Substitutions in a minibinder against a bacterial beta-ketoacyl synthase-like protein

This site mixes exposed nonpolar side chains with acidic and basic ones, spread over helices and neighbouring loops. A binder has to cover that surface while compensating for the water it strips from polar groups on either side. The target is a bacterial beta-ketoacyl synthase-like N-terminal domain-containing protein, possibly one domain of it, and the binder is a helical miniprotein of 83 residues.

Target sequence: MTTKRDTIVVVGVGARTPLGFDTASSAAAVRAGISAIQDHPYMIDRFGERMKVTRDIGLDDGLRGPDRAVELAVFPALDALRPFLELGHSAEVTLILSTGEPRPGQPDGFAAQVDMRLRKRLAQHVVLEGGGSTAGGHAGGLIAIYHACKSLREGRTKFCLAGGVDTYLEPETLEWLDENEQLHSEGNIYGLCPGEAAGFTLLTTLAVARAHRLHPLLEVVGSSIASEENRIKTETVVLGEGLGAAFRFLFQDAPIDKVDRIICDMNGERYRGNEYGFAVIRNPGRFKDAADFETPADCWGDVGAASGPLFVSLITEAEARGYQPGPLSLIWASSENGARAGVLLGGPRKVA

Starting binder sequence: MDELREEIYELFYKLEQLFMKLGDDLDEESIEAAMELLDEFRDIMKSNEDPEEQKKMMEELKKKLEELLEKLEKEEEEAKKEQ

The two are predicted to dock like this:
């Protein structure tokens, strides 16, 4: 007799990106290869050119700091919760939120301020209990999903809203990226295009979803975190040890089948591509076509901590509309602080 | 030193491209060799006590990497002939 782990499922998603205000519109634009990358209205880089950014077109330019992040996050969070809220439930939902890593122009405790204010905005719709926030960076949204899965498996919560929100668009942050030679330009083709977005994923177990008549949208086949000691902005070279370990942990807990789809947070920076290549070498035989990866930052810019949950939204939309290339998708992301995370996603469980 | 490091990085890039192209055609010996070369590179990068000795280690790594690449490029060409 064998003991089986309870299956973790996605039952809601929400997205707000420079491409659109919901999952369907953002996913359609990414599928079509439409890019929101544009000249910043007034910020100039060190070459005398307008900075290349993506911006939410619905928010006032004067909205800054934690309030801007909250306005990015509220509607995607509600969209992810919508199937739960439509059932009239009063059950508690755990919120696990990530923001970008600390940056110039952000107040101390930025993640905690966004979390506190977001909870206040959502309080009239849902009882939010437990969880917390971190300044997790690019991997932060996937780390939130990892912790949600752990809490659900351990029975500490029945419903978990995991998400990420990020904005690079404070002038001090943009100047700091320019000083670090991280901005994309004609003079720096391996630079990133800074952006902003929010993404949320509502997670539960298959048993709870069925008991509450919630429709599973995807299965979380596995999730993993690891750490890269050879980080950028140090005197070391990124060699893919952390990302390689994240993939290895993920594949140890997942079916033997090859990955059919890969979506990641590559943003133009050379080390991210090299890191992935090293991780592929360290995980031979696990990819149907490791060279066929997707980088949505080409369309919505670098959206940092929102990346992972937004990748879940892309896969959810592709599954719903029948254009997924195969049953197994890998999403991953890499934070500058060394955190690495991966998630394997499958289609919804079918019931005969 | 920075130039030698960049050369090794470019060789690893070529290696990853061949791994992606060959896929299931890779034998276990080539996979093990590639993983050993990555570990060796990491160890050299952490061992910075003597710059001249580190350079010798990097040059030796470069030779091993070039040999593996040559083997895999030959295998890629042979795979095309059997199509």
């Amino acid at each position: 007799m064998t003991t089986k782990r309870d299956t973790i499922v996605v039952v809601g998603v929400g997205a707000r990106t420079p491409l659109g205000f919901d999952t369907a519109s953002s996913a359609a634009a990414v599928r079509a290869g439409i890019s929101a990358i544009q000249d910043h209205p007034y910020m100039i880089d060190r070459f005398g050119e307008r900075m290349k950014v993506t911006r939410d077109i619905g928010l006032d330019d004067g909205l800054r700091g934690p309030d801007r992040a909250v306005e990015l996050a509220v509607f995607p969070a509600l969209d992810a919760l919508r199937p739960f809220l439509e059932l009239g439930h009063s059950a508690e939902v755990t919120l696990i939120l990530s923001t970008g890593e600390p940056r110039p122009g952000q107040p101390d405790g930025f993640a905690a301020q966004v979390d506190m204010r977001l909870r206040k905005r959502l309080a009239q719709h849902v009882v939010l209990e437990g969880g917390g926030s971190t300044a997790g960076g690019h991997a932060g949204g996937l780390i939130a999903i990892y912790h949600a899965c752990k809490s659900l498996r351990e029975g500490r919560t029945k419903f978990c809203l995991a998400g990420g929100v990020d904005t690079y668009l404070e002038p001090e942050t943009l100047e700091w990226l320019d000083e670090n030679e991280q901005l994309h330009s004609e003079g720096n083709i391996y630079g990133l295009c800074p952006g902003e977005a929010a993404g949320f994923t509502l997670l539960t177990t298959l048993a709870v979803a069925r008991a509450h008549r919630l429709h599973p949208l995807l299965e979380v086949v596995g999730s993993s975190i690891a750490s890269e000691e050879n980080r950028i902005k140090t005197e070391t070279v990124v060699l893919g040890e952390g990302l390689g370990a994240a993939f290895r942990f993920l594949f140890q807990d997942a079916p033997i089948d090859k990955v059919d789809r890969i979506i990641c947070d590559m943003n133009g920076e050379r080390y991210r591509g090299n890191e992935y290549g090293f991780a592929v070498i360290r995980n031979p035989g696990r990819f149907k076509d490791a060279a066929d990866f997707e980088t949505p930052a080409d369309c919505w810019g670098d959206v940092g901590a929102a990346s992972g949950p937004l990748f879940v939204s892309l896969i959810t939309e592709a599954e719903a509309r029948g254009y997924q290339p195969g049953p197994l998708s890998l999403i991953w992301a890499s934070s500058e602080n060394g955190a690495r995370a991966g998630v394997l996603l499958g289609g919804p469980r079918k019931v005969a | 030193m920075d130039e030698l490091r960049e050369e090794i990085y470019e060789l690893f890039y070529k290696l990853e491209q061949l791994f992606m192209k060959l896929g299931d055609d890779l034998d276990e010996e080539s996979i093990e060799a590639a993983m050993e070369l990555l570990d060796e590179f990491r160890d050299i990068m952490k061992s910075n006590e003597d710059p001249e000795e580190q350079k010798k280690m990097m040059e030796e790594l470069k030779k091993k990497l070039e040999e593996l690449l040559e083997k895999l490029e030959k295998e890629e060409e042979e795979a095309k002939k059997e199509q």

All structures, and all verdicts on whether binding rises, falls or holds steady, are computed rather than measured.

At the start, the binder's first helix lays Tyr9 and Phe12 against target Phe278, and Leu15, Glu16 and Phe19 against target Ile281. From its second helix, Asp39 and Arg42 form salt bridges with target Arg282 and Glu241, respectively. Each trial modifies the best design so far, called the reference, and is compared with it. Substitutions are always in the binder.

Trial 1 makes p.Leu15Glu and gives a far better predicted binder. Leu15, on the first helix, rests against target Ile281, whereas glutamate only grazes it. Elsewhere, target Asn274 gains a hydrogen bond from the backbone of binder Tyr9 and contacts with binder Tyr13 and Glu16, while binder Leu38 leaves target Ile281. The benefit may come from a resettling of the first helix, since the glutamate itself finds no new partner. This design becomes the reference.

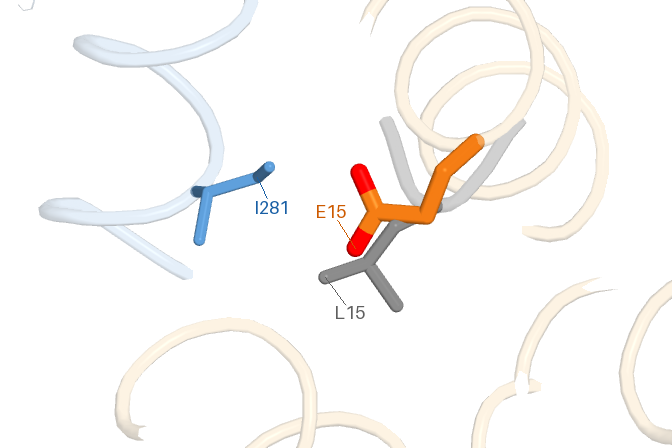
The p.Leu15Glu substitution beside target Ile281, with the old side chain in gray, the new one in orange and the target in blue. In every panel, a dashed line is a polar contact in that particular model; the text follows the consensus of the predictions, so the two can differ.

Trial 2 combines p.Ile8Val and p.Met35Glu, and the modelled interface improves. Position 8 on the first helix has no lasting contact with the target in either form. At position 35 on the second helix, glutamate lies against target Ile281 as methionine does. An acid may suit the neighbourhood of target Arg282, but the contacts do not explain the gain or separate the two changes. Both are carried forward.

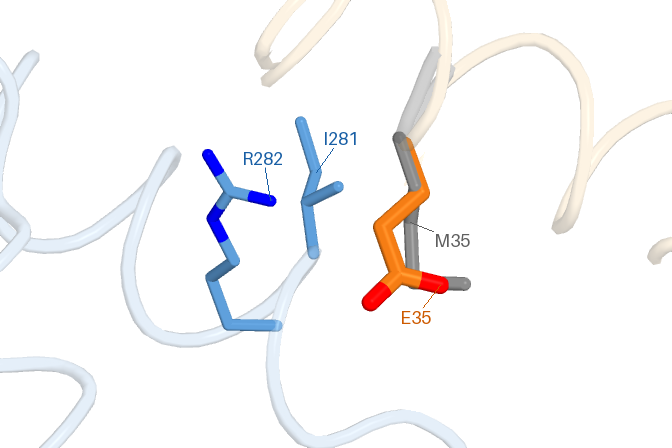
The p.Met35Glu substitution with target Ile281 and Arg282.

Trial 3 introduces p.Glu16Gly, p.Met20Ile and p.Glu28Leu, which together are predicted to impair binding severely. Binder Glu16 covers target Asn274, Gly277 and Phe278, while glycine only brushes the first two. Binder Ile20 keeps target Tyr276 and Ala291 but trades Val280 and Ala290 for Gly277 and Phe293. Position 28 stays out of steady contact. Binder Phe19 also loses target Val280, and binder Leu38 and Asp39 both lose target Arg282, breaking a salt bridge. These losses across both helices plausibly account for the decline. The reference stands.

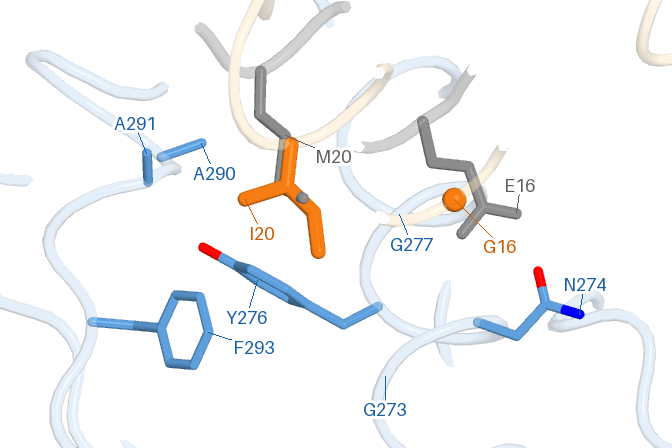
The p.Met20Ile and p.Glu16Gly substitutions with target Asn274, Tyr276, Gly277, Ala291 and nearby residues.

Trial 4 pairs p.Tyr13Gln with p.Gly23Asn and yields a much poorer predicted binder. Gln13 keeps the tyrosine's contact with target Asn274 and adds a hydrogen bond to it. Asn23, replacing a glycine with no steady partner, hydrogen bonds to the backbone of target Phe287 and Lys288. However, binder Tyr9 exchanges its bond to the backbone of target Val238 for one to Asn274, binder Arg5 leaves target Val237, and binder Glu10 loses its salt bridge to target Arg270. New hydrogen bonds must repay the cost of shedding water, and these may not also cover the lost contacts. Neither substitution is kept.

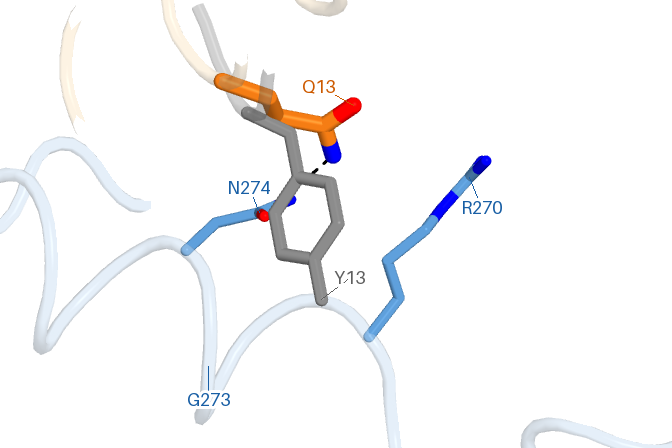
The p.Tyr13Gln substitution with target Arg270, Gly273 and Asn274.

Trial 5 applies p.Tyr13Ser, p.Phe19Met and p.Glu35Val, leaving predicted binding about the same. Ser13 replaces ring packing on target Asn274 with a hydrogen bond. Met19 holds target Ile281 but gives up Val280, and Val35 only skims target Ile281 and Arg282. Binder Tyr9 again switches its hydrogen bond to target Asn274, so that switch need not be costly. Polar gains may offset the reduced packing. The reference is unchanged.

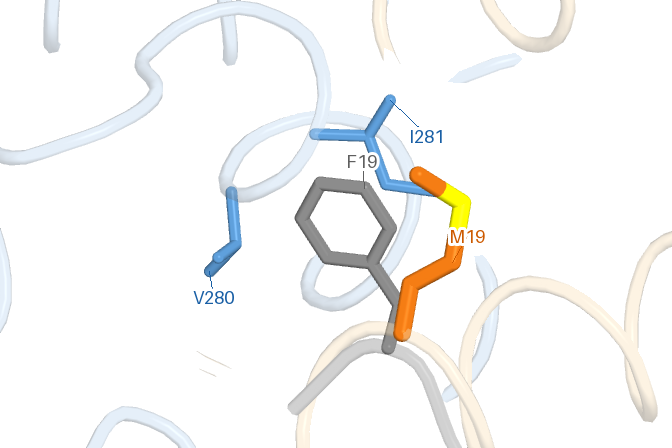
The p.Phe19Met substitution with target Val280 and Ile281.

Trial 6 makes p.Glu15Leu, p.Glu16Gly and p.Ile31Phe, a set that is expected to help binding. The restored Leu15 settles against target Ile281. Phe31, on the second helix, keeps the isoleucine's contact with target Pro284 and reaches Ile281 too. Gly16 surrenders the glutamate's packing, but binder Met20 gains target Gly277 and binder Glu35 now lies along target Arg282. A reasonable reading is that nonpolar side chains enclose target Ile281 more fully while glycine permits a close approach. Glycine also features in trial 3, so its value cannot be judged apart from its companions. All three enter the reference.

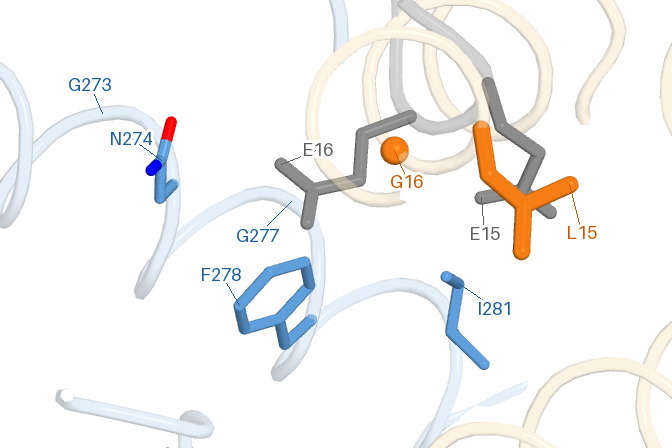
The p.Glu16Gly and p.Glu15Leu substitutions with target Gly273, Asn274, Gly277, Phe278 and Ile281.

Trial 7 tests p.Glu35Met alone, and the modelled interface deteriorates sharply. In the reference, Glu35 both lies against target Arg282 and forms a salt bridge with it. Methionine touches target Ile281 and Arg282 but cannot pair with the charge, and binder Met20 loses target Gly277. This single change suggests that the ion pair is worth more here than extra nonpolar contact. Glu35 stays.

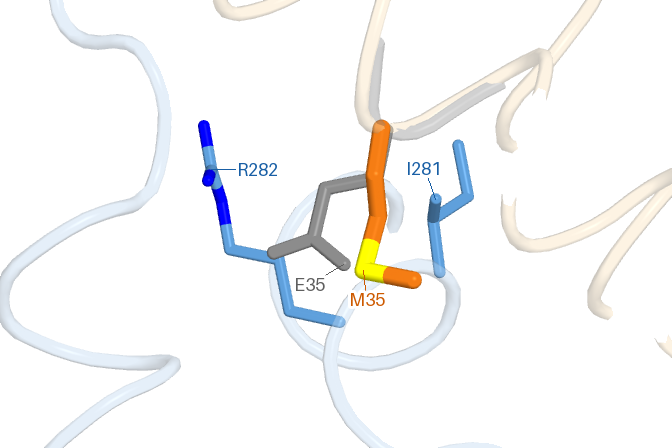
The p.Glu35Met substitution with target Ile281 and Arg282.

Trial 8 brings together p.Phe19Leu and p.Lys21Ala, which are expected to hurt binding greatly. Leu19 still meets target Ile281, as the larger ring does, while Ala21 drops the lysine's faint contact with target Ala291. The salt bridge from binder Glu35 to target Arg282 also disappears, although both changes are on the other helix. That indirect loss echoes trial 7 and may explain the result. The pair is discarded.

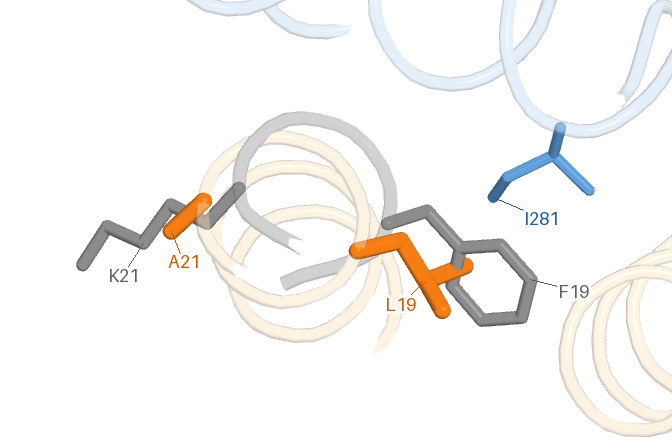
The p.Phe19Leu and p.Lys21Ala substitutions with target Ile281.

Trial 9 combines p.Arg5Asn, p.Gly16Leu, p.Asp24Glu and p.Leu38Trp, producing a far poorer predicted binder. In the reference, Arg5 grazes target Glu235, Gly16 sits by target Gly277 and Ile281, Asp24 pairs with target Lys258, and Leu38 fits against target Phe278 and Ile281. The variant cannot be placed reliably on the target, so its contacts are unknown. Crowding by the larger residues at 16 or 38 is possible, but remains a guess. Nothing is carried forward.

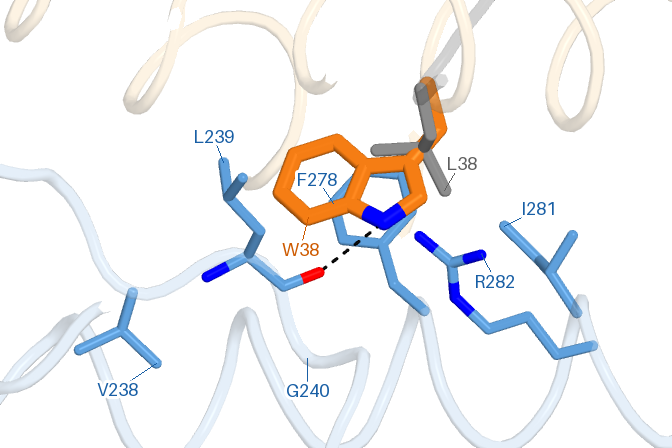
The p.Leu38Trp substitution with target Leu239, Phe278, Ile281, Arg282 and nearby residues.

Trial 10 introduces p.Asp24Glu, p.Ala34Phe and p.Lys46Ser, and predicted binding falls steeply. Glu24 preserves the salt bridge to target Lys258, and Ser46 loses only marginal contacts with target Glu229 and Asn230. Phe34 reaches target Phe278 as well as Ile281, the alanine's partner. Meanwhile, binder Leu15 and Leu38 both lose target Ile281, and binder Glu35 loses its packing against target Arg282. The ring seems to gain its place by displacing its neighbours, though it is not tested alone. The reference is retained.

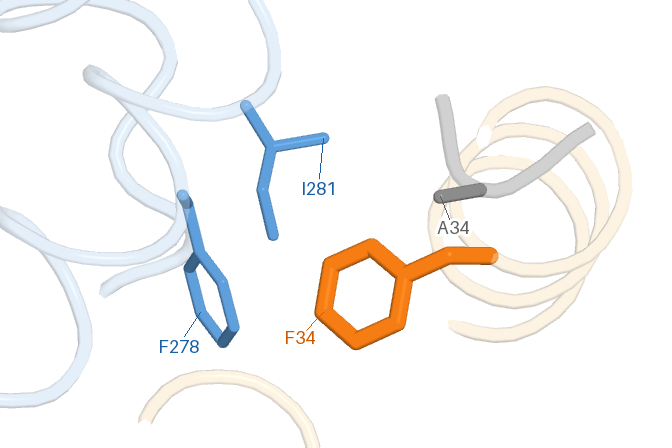
The p.Ala34Phe substitution with target Phe278 and Ile281.

Trial 11 pairs p.Met20Tyr with p.Glu35Tyr and is predicted to impair binding greatly. Binder Met20 occupies a pocket formed by target Tyr276, Gly277, Val280, Ala290, Ala291 and Phe293, while binder Glu35 holds target Arg282. No trustworthy bound arrangement emerges with the tyrosines. A rigid ring may fit that pocket poorly, and removing the charge at 35 probably adds to the cost. Both substitutions are dropped.

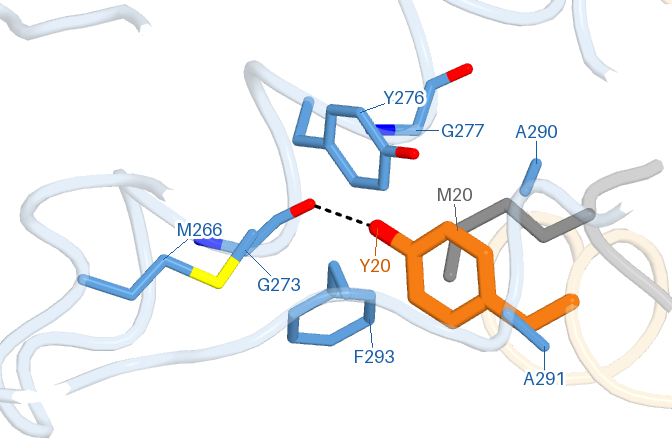
The p.Met20Tyr substitution with target Tyr276, Gly277, Ala290, Ala291, Phe293 and nearby residues.

Trial 12 tests p.Asp24Lys, with essentially no change in predicted binding. This charge reversal on the first helix removes the salt bridge to target Lys258 and leaves the new lysine in glancing contact with target Lys288 and Asp289. The original ion pair therefore appears dispensable, perhaps because water competes well at the edge of an interface. The reference keeps Asp24.

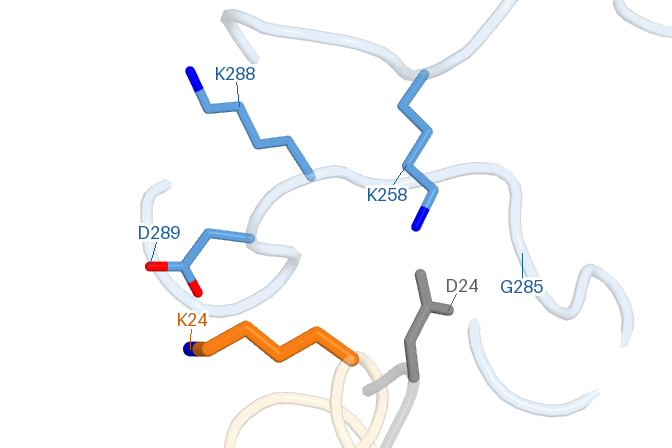
The p.Asp24Lys substitution with target Lys258, Gly285, Lys288 and Asp289.

Trial 13 makes p.Met20Ile, and the modelled interface holds steady. Isoleucine retains the methionine's pocket contacts except target Phe293, so a shorter, branched aliphatic side chain seems adequate. This argues against blaming the decline in trial 3 on isoleucine alone. The substitution is not adopted here.

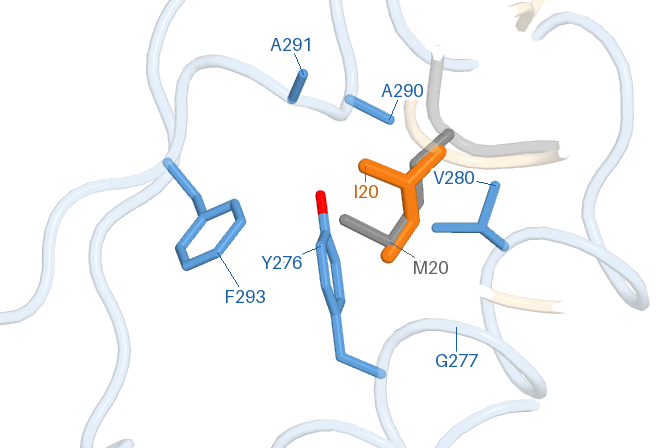
The p.Met20Ile substitution with target Tyr276, Gly277, Val280, Ala290, Ala291 and Phe293.

Trial 14 applies p.Lys46Asn, which is expected neither to help nor to hurt appreciably. On the second helix, lysine just reaches target Glu229 and Asn230, and asparagine just reaches the latter. Binder Arg5 gains a hydrogen bond to the backbone of target Glu235 without evident benefit. Position 46 appears to contribute little in this setting, and the reference stands.

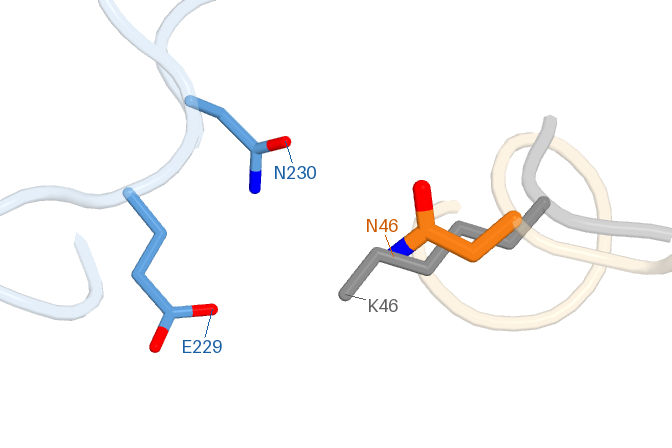
The p.Lys46Asn substitution with target Glu229 and Asn230.

Trial 15 combines p.Tyr13Gln, p.Met20Ile, p.Asp24Lys and p.Glu28Leu, and is predicted to improve binding. Gln13 maintains contact with target Asn274. Ile20 gives up target Val280 and Phe293, but its backbone now hydrogen bonds to that of target Ala291. Position 24 trades its salt bridge with target Lys258 for one with Asp289, and Leu28 rests on target Pro284, where glutamate has no steady contact. Binder Tyr9 leaves target Asn274 and gains Leu239, while binder Glu10 loses target Arg270. Each substitution appears earlier in a neutral or poorer variant, so the gain probably depends on their joint fit along the target loop in this background. All four are kept.

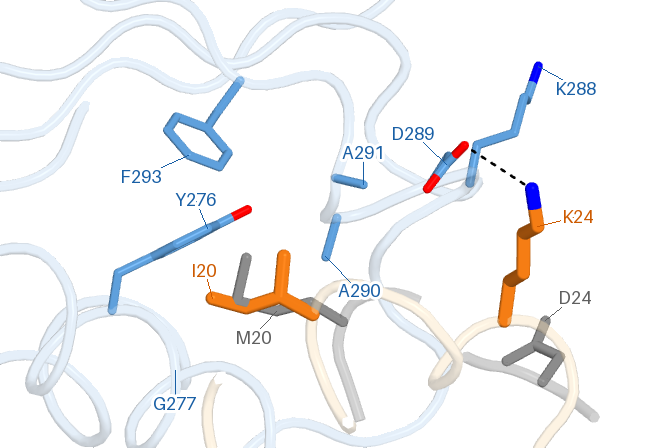
The p.Met20Ile and p.Asp24Lys substitutions with target Tyr276, Gly277, Asp289, Ala291 and nearby residues.

The design from trial 15 is the best overall and a far better predicted binder than the start. It carries p.Ile8Val, p.Tyr13Gln, p.Glu16Gly, p.Met20Ile, p.Asp24Lys, p.Glu28Leu, p.Ile31Phe and p.Met35Glu, with position 15 back at leucine.

Final binder sequence: MDELREEVYELFQKLGQLFIKLGKDLDLESFEAAEELLDEFRDIMKSNEDPEEQKKMMEELKKKLEELLEKLEKEEEEAKKEQ

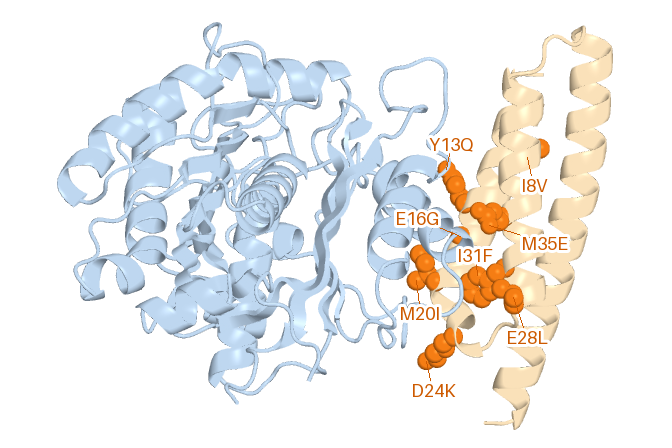
The whole final complex, with the target in pale blue, the binder in pale orange and the side chains that differ from the start as orange spheres.

The predictions favor a closely fitted nonpolar cover over target Phe278, Ile281 and Pro284, supplied by binder Phe12, Leu15, Phe19, Leu28, Phe31, Ala34 and Leu38. Position 15 also accepts glutamate in an earlier background. The aromatic binder residues Tyr9 and Phe41 cover target Val237 and Leu239, although neither is varied. At binder position 20, methionine or isoleucine suits the pocket beside target Tyr276.

Among polar contacts, the best supported preference is glutamate at binder position 35, joining binder Asp39 against target Arg282. Binder position 24 accepts either charge, and positions 13 and 46 appear tolerant. The predictions disfavor changes that break a salt bridge to target Arg282, directly or from a distance. They also caution against leucine at binder position 16 or 19 and large rings at 20, 34 or 38, though that evidence comes only from combined substitutions. An added contact appears most useful when it leaves the packing around target Ile281 and the charge pairing at target Arg282 intact.